Q: How does a helix grip a patch of beta sheet where greasy side chains lie among charges of both signs? That is the problem posed by this site on an amino acid-binding ACT protein from Clostridia.

The target, possibly one domain of that protein: MFVKQLSVFIENREGRLEQVTEVLKEQDINILSLSMADTTEYGMLRMIVSDPDKAKAALREKGFSAMLTDVLAVKLEDQVGELHKMTHILCSQGLNIEYMYALASANRRAMIVKASDGETAARAVTDGGLVLYSNEEMCW

The starting minibinder: GAEQTVKDSRKEHRKWQKEFRKAEKNNASIKDLKALIKRAAVFANEMKGMLKELAKNKKNRKAVGRLAKIEFEQYDLIYDLKEMLRKKKEAEQ

A model of the two together, with the target as the first chain:
Amino acid sequence: MFVKQLSVFIENREGRLEQVTEVLKEQDINILSLSMADTTEYGMLRMIVSDPDKAKAALREKGFSAMLTDVLAVKLEDQVGELHKMTHILCSQGLNIEYMYALASANRRAMIVKASDGETAARAVTDGGLVLYSNEEMCW
Amino acid sequence: GAEQTVKDSRKEHRKWQKEFRKAEKNNASIKDLKALIKRAAVFANEMKGMLKELAKNKKNRKAVGRLAKIEFEQYDLIYDLKEMLRKKKEAEQ
Repeated sequence: MFVKQLSVFIENREGRLEQVTEVLKEQDINILSLSMADTTEYGMLRMIVSDPDKAKAALREKGFSAMLTDVLAVKLEDQVGELHKMTHILCSQGLNIEYMYALASANRRAMIVKASDGETAARAVTDGGLVLYSNEEMCW
Repeated sequence: GAEQTVKDSRKEHRKWQKEFRKAEKNNASIKDLKALIKRAAVFANEMKGMLKELAKNKKNRKAVGRLAKIEFEQYDLIYDLKEMLRKKKEAEQ
């Protein structure tokens, strides 16, 4: 129902992104999707990766603050109106989308979504005829 | 002030780290884990409110960053408690 998102807290921005990607490369962890949320005080790197538990452990060993978050991976066909269908379903349930970002690969297209009530959002999306990727489908 | 808020929040988070280790060591019940998750979320929500207030004054930038990191760590702890609960429900079913 949910997939594991890897989040990394970025306090000091210079060189930190490169260091994170180096750790993931050294651990043979593939990055499927990435989004950077920035504020004036700190940054938040959000990723879907091939091995989120391994990634979290490796980053923590190198002194990074890293955590996992349950998010939805909503399968979207590359057709007009698919994103609107998803947003309409969530809005009709009174749910807020805290953030979202795209995941696209040769054989997977999804919208990664963090909603205010993840369980209700998951049911609403599936009841509305959309498909959720599983965590196993995201792992290699 | 802002620095005291950060210090108090760090101290409280360290208490939660101890609560997590106790729950893990003592094989806490489903009921106890649910209660811990709710209480841990209360603290996380309190920090969210504190962050919002502190961010109104740009002089608090450093404190906001430090408090945001503590909030991040608290959400990570809540995630780990929820995983512990999930595993315990599976084992008892």

A: The binder uses its third helix. Its F72 lies against target S7, V8, F9, M44, S65, A66 and M67, while its K69, D76 and D80 form salt bridges. All structures and outcomes here are computed predictions, untested by experiment.

Q: Each mutant faces the incumbent, the best binder so far. In your opinion, do A68R, Y75P and D80S together push affinity up or down?

A: Far down, by prediction, with no reliable pose. Originally A68 touches target F9 and Y42, Y75 touches target M67, and D80 pairs with target K56. Proline probably disrupts the helix, though any of the three changes could contribute.

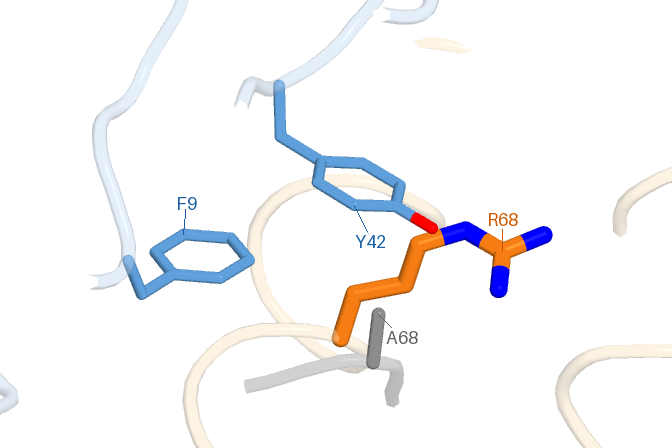
A68R is shown with the old side chain gray, the new one orange, and target F9 and Y42 blue. These views use one predicted model apiece and draw its polar contacts as dashes; some don't hold up in repeat predictions, and the text doesn't count them.

Q: Does F72G make the binder less effective?

A: Yes, much less, the model predicts. Glycine removes the ring that spans the target's hydrophobic patch, and no convincing complex remains. That suggests F72 is an anchor.

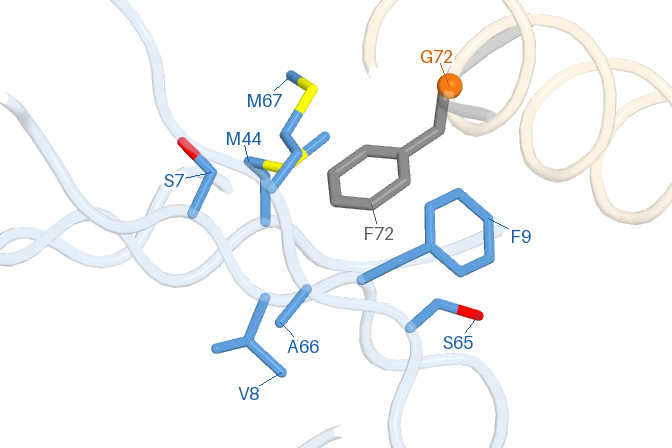
F72G is laid onto the earlier pose beside target F9, M44 and M67.

Q: Does D76A weaken or strengthen binding?

A: It strengthens predicted binding, making this mutant the incumbent. Alanine gives up salt bridges to target K56 and R60 but still touches target M67. Binder E73 and Y79 gain hydrogen bonds to target S65 and D70, respectively, so a smaller side chain may let the helix settle better.

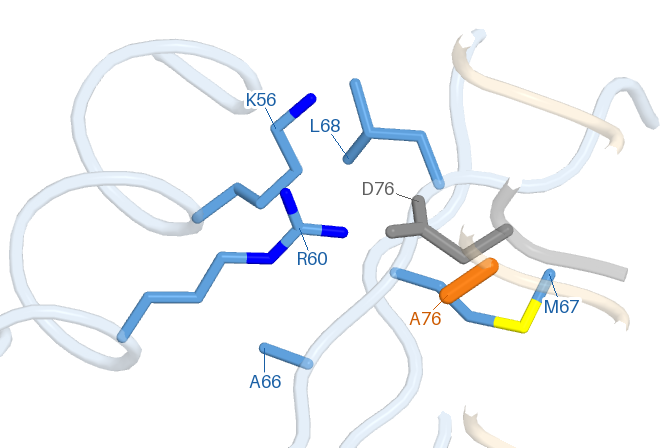
D76A appears with target K56, R60 and M67.

Q: Which way do A55R and Y75Q move affinity?

A: Up, in the model, and both are kept. R55 reaches from the second helix to hydrogen-bond with target Y42, where alanine makes no lasting contact. Q75 rests on target M67 as tyrosine does. The added bond may help, but neither change is tried alone.

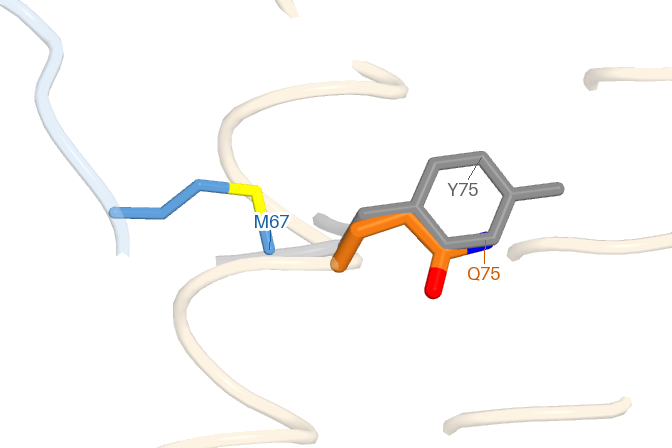
Y75Q is shown beside target M67.

Q: Is the binder less effective with D80G?

A: Yes, it is predicted to be, so D80 stays. Its salt bridges to target K56 and R60 vanish, and binder K69 and E73 lose some packing. Both the missing charge and glycine's flexibility could matter.

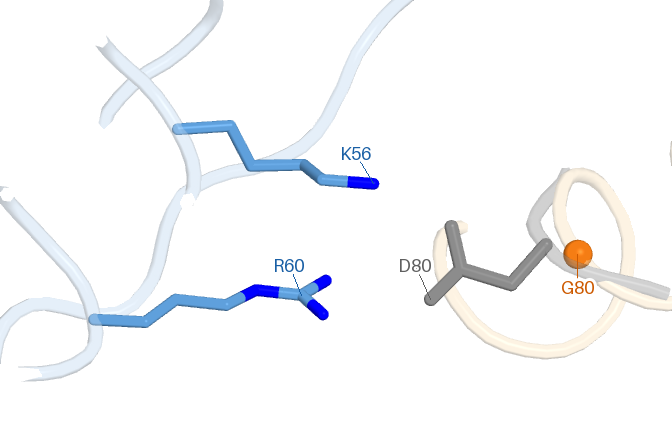
D80G appears with target K56 and R60.

Q: Do K69Y, A76W and Y79R weaken or strengthen binding?

A: They weaken it greatly in the prediction, leaving no trustworthy pose. In the incumbent, K69 pairs with target E11, A76 touches target M67, and Y79 hydrogen-bonds to target D70. Tryptophan may be too bulky for alanine's place, but its effect isn't isolated.

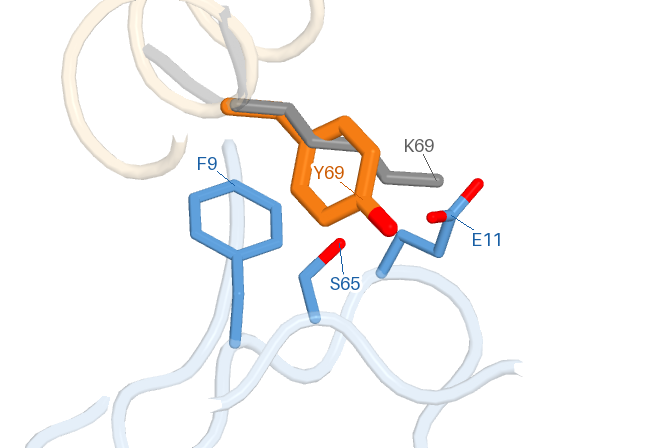
K69Y is overlaid on the earlier pose with target F9, E11 and S65.

Q: Would you expect R61A, E73I and Y79F to raise or lower affinity?

A: Computed affinity falls sharply. A61 largely loses arginine's contact with target T40 and E41, and I73 cannot hydrogen-bond to target S65. F79 still lies on target L68 and T69 but lacks the hydroxyl that bonds to target D70. Together, these outlying contacts seem to matter.

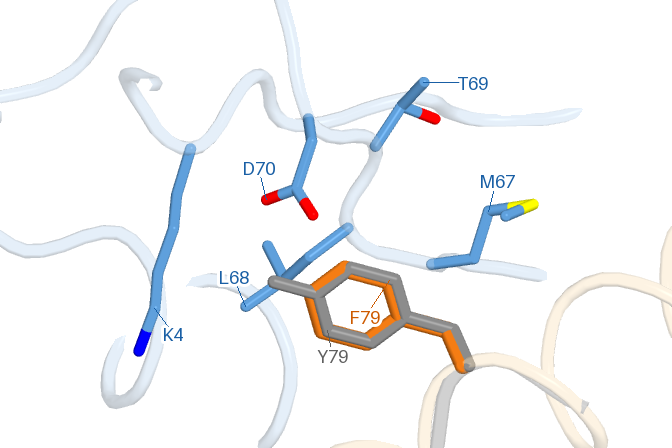
Y79F is shown with target L68, T69 and D70.

Q: Do F72W and A76W leave the binder less effective?

A: Yes, far less in the model, which cannot place it with confidence. Both incumbent residues touch target M67, so enlarging them together, one helical turn apart, plausibly overcrowds that surface.

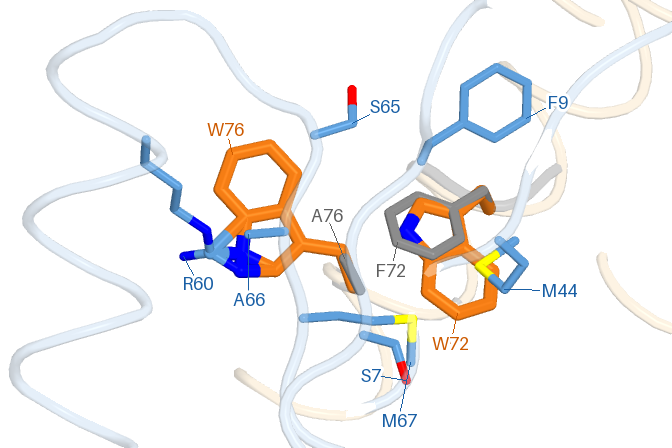
F72W and A76W appear with target F9, M44, R60 and M67.

Q: Is binding weaker or stronger with E83W?

A: Weaker, by prediction. E83 only grazes target K4, tryptophan finds no stable partner, and binder Y79 loses its hydrogen bond to target D70. An acid may simply suit the lysine's neighbourhood better.

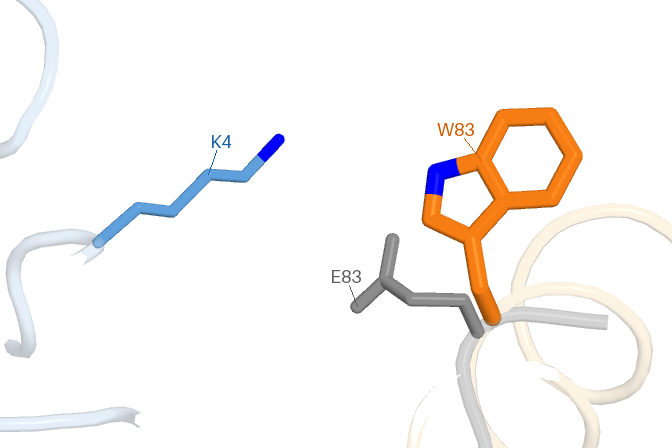
E83W is shown with target K4.

Q: Does G65L send affinity up or down?

A: Neither, it seems: predicted affinity is about level, and the incumbent stands. Glycine hardly reaches the target, whereas leucine contacts target F9, E11 and E41. Binder E73 loses its packing against target S65, which might offset the gain.

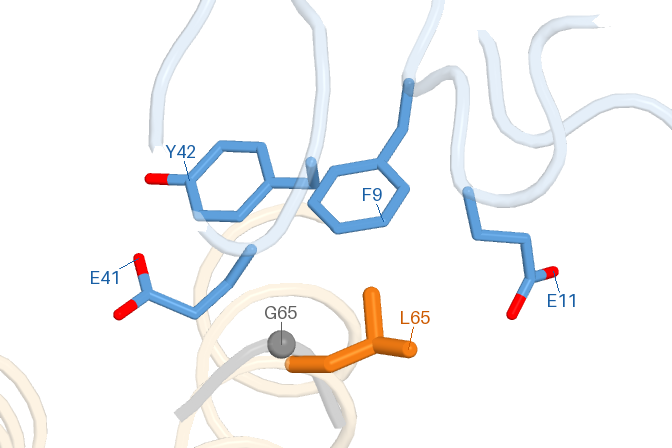
G65L appears among target F9, E11, E41 and Y42.

Q: Does A68L make for a less effective binder?

A: Yes, as modelled. Leucine touches target F9 and Y42 just as alanine does, so the contacts don't explain the loss. Room beside those rings may be limited.

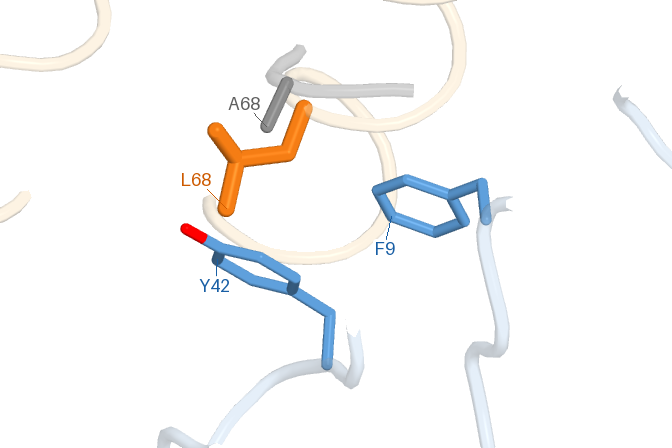
A68L is shown beside target F9 and Y42.

Q: Do G65R, Q75M and A76G loosen or tighten binding?

A: They are predicted to tighten it, and this mutant becomes the incumbent. R65 now rests against target E41, M75 offers target M67 a greasier partner than glutamine, and G76 only brushes target R60 and M67. Binder E83 also gains a salt bridge to target K4. The credit can't be divided among the changes.

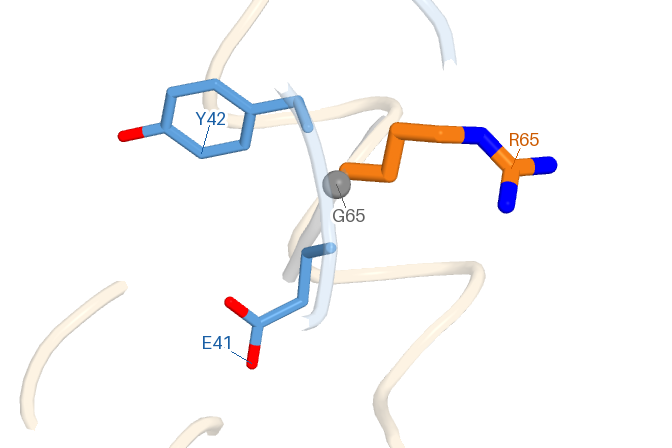
G65R appears with target E41 and Y42.

Q: What is your view of F72H with G76L: affinity up or down?

A: Well down, with a large predicted loss. Of phenylalanine's partners, the smaller, more polar histidine keeps only target F9 and S65. Leucine presses on target R60, S65 and M67, while binder A68 loses target F9 and binder E73 loses target S65. New contacts, including a salt bridge from binder R55 to target E41, apparently don't compensate.

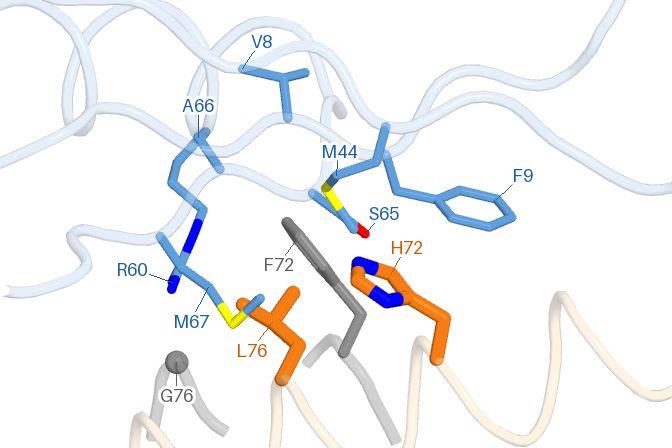
F72H and G76L are shown with target F9, R60, S65 and M67.

Q: Does Y79R cost the binder any effectiveness?

A: No, it is predicted to bind about equally well, so the incumbent keeps Y79. Arginine swaps the hydrogen bond to target D70 for a salt bridge and bonds to the backbone of target L68. However, binder R55 and E83 lose their links to target Y42 and K4, perhaps evening the trade.

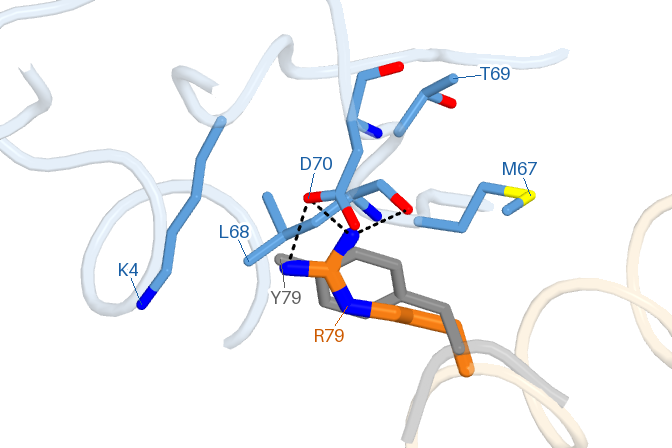
Y79R appears with target K4, L68 and D70.

Q: Do F72D, M75R and D80V weaken or strengthen binding?

A: They weaken modelled binding severely, and no dependable pose emerges. Charges replace two hydrophobic partners of target M67, and valine cannot pair with target K56 and R60. The chemistry looks mismatched in both regions.

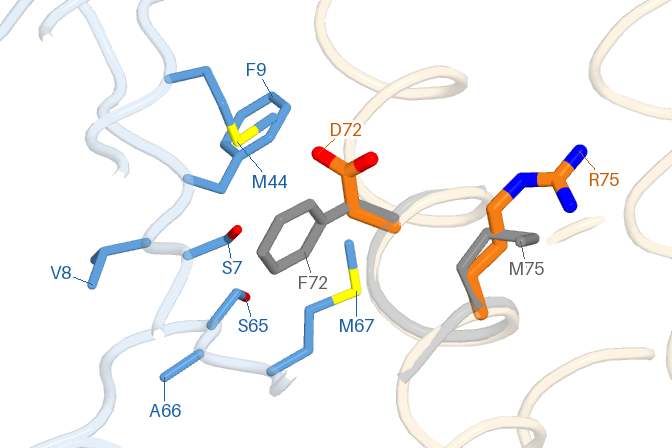
F72D and M75R are laid onto the earlier pose with target F9, M44 and M67.

Q: Do K69R and G76I push affinity up or down?

A: Far down, the prediction says. R69 keeps lysine's contact with target F9 and its salt bridge to target E11. Isoleucine, unlike glycine, lies firmly on target S65, A66 and M67, while binder F72 loses target V8 and A66 and binder E73 loses its hydrogen bond. Bulk at 76 may prop the helix away, though K69R could contribute.

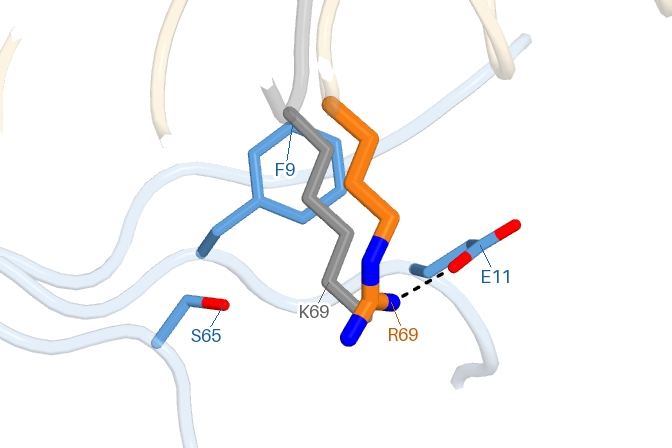
K69R is shown with target F9, E11 and S65.

Q: Which design comes out best overall?

A: The one carrying A55R, G65R, Y75M and D76G relative to the start, which it far surpasses in predicted binding.

Its sequence: GAEQTVKDSRKEHRKWQKEFRKAEKNNASIKDLKALIKRAAVFANEMKGMLKELRKNKKNRKAVRRLAKIEFEQMGLIYDLKEMLRKKKEAEQ

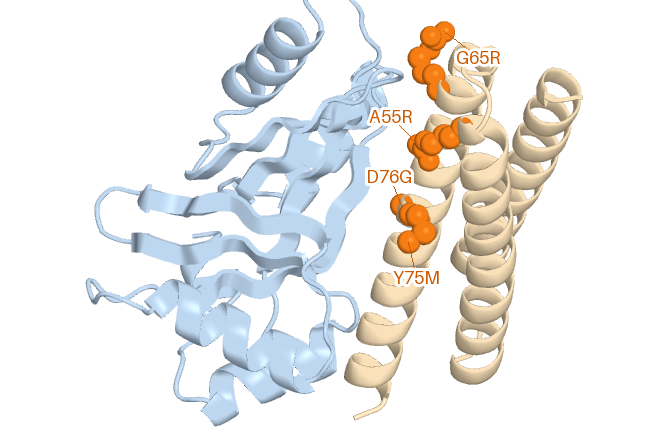
The whole final complex shows the target pale blue, the binder pale orange, and side chains that differ from the start as orange spheres.

Q: So what does this target want from a binder?

A: The predictions favor phenylalanine at binder position 72, spread across target F9, M44 and M67, with small residues a turn to either side: alanine at 68, and glycine or alanine at 76. Methionine or glutamine at 75 can lie against target M67.

Around that centre they favor matched polar partners: K69 for target E11, E73 for target S65, tyrosine or arginine at 79 for target D70, D80 for target K56 and R60, and E83 for target K4. Arginines at binder 55, 61 and 65 meet the target's E41 and Y42 loop, though their separate worth is unknown.

They argue against replacing F72, enlarging A68, or removing the acids at 80 and 83. Bulk at 76 and proline within the helix also look unfavorable, although both appear only alongside other changes.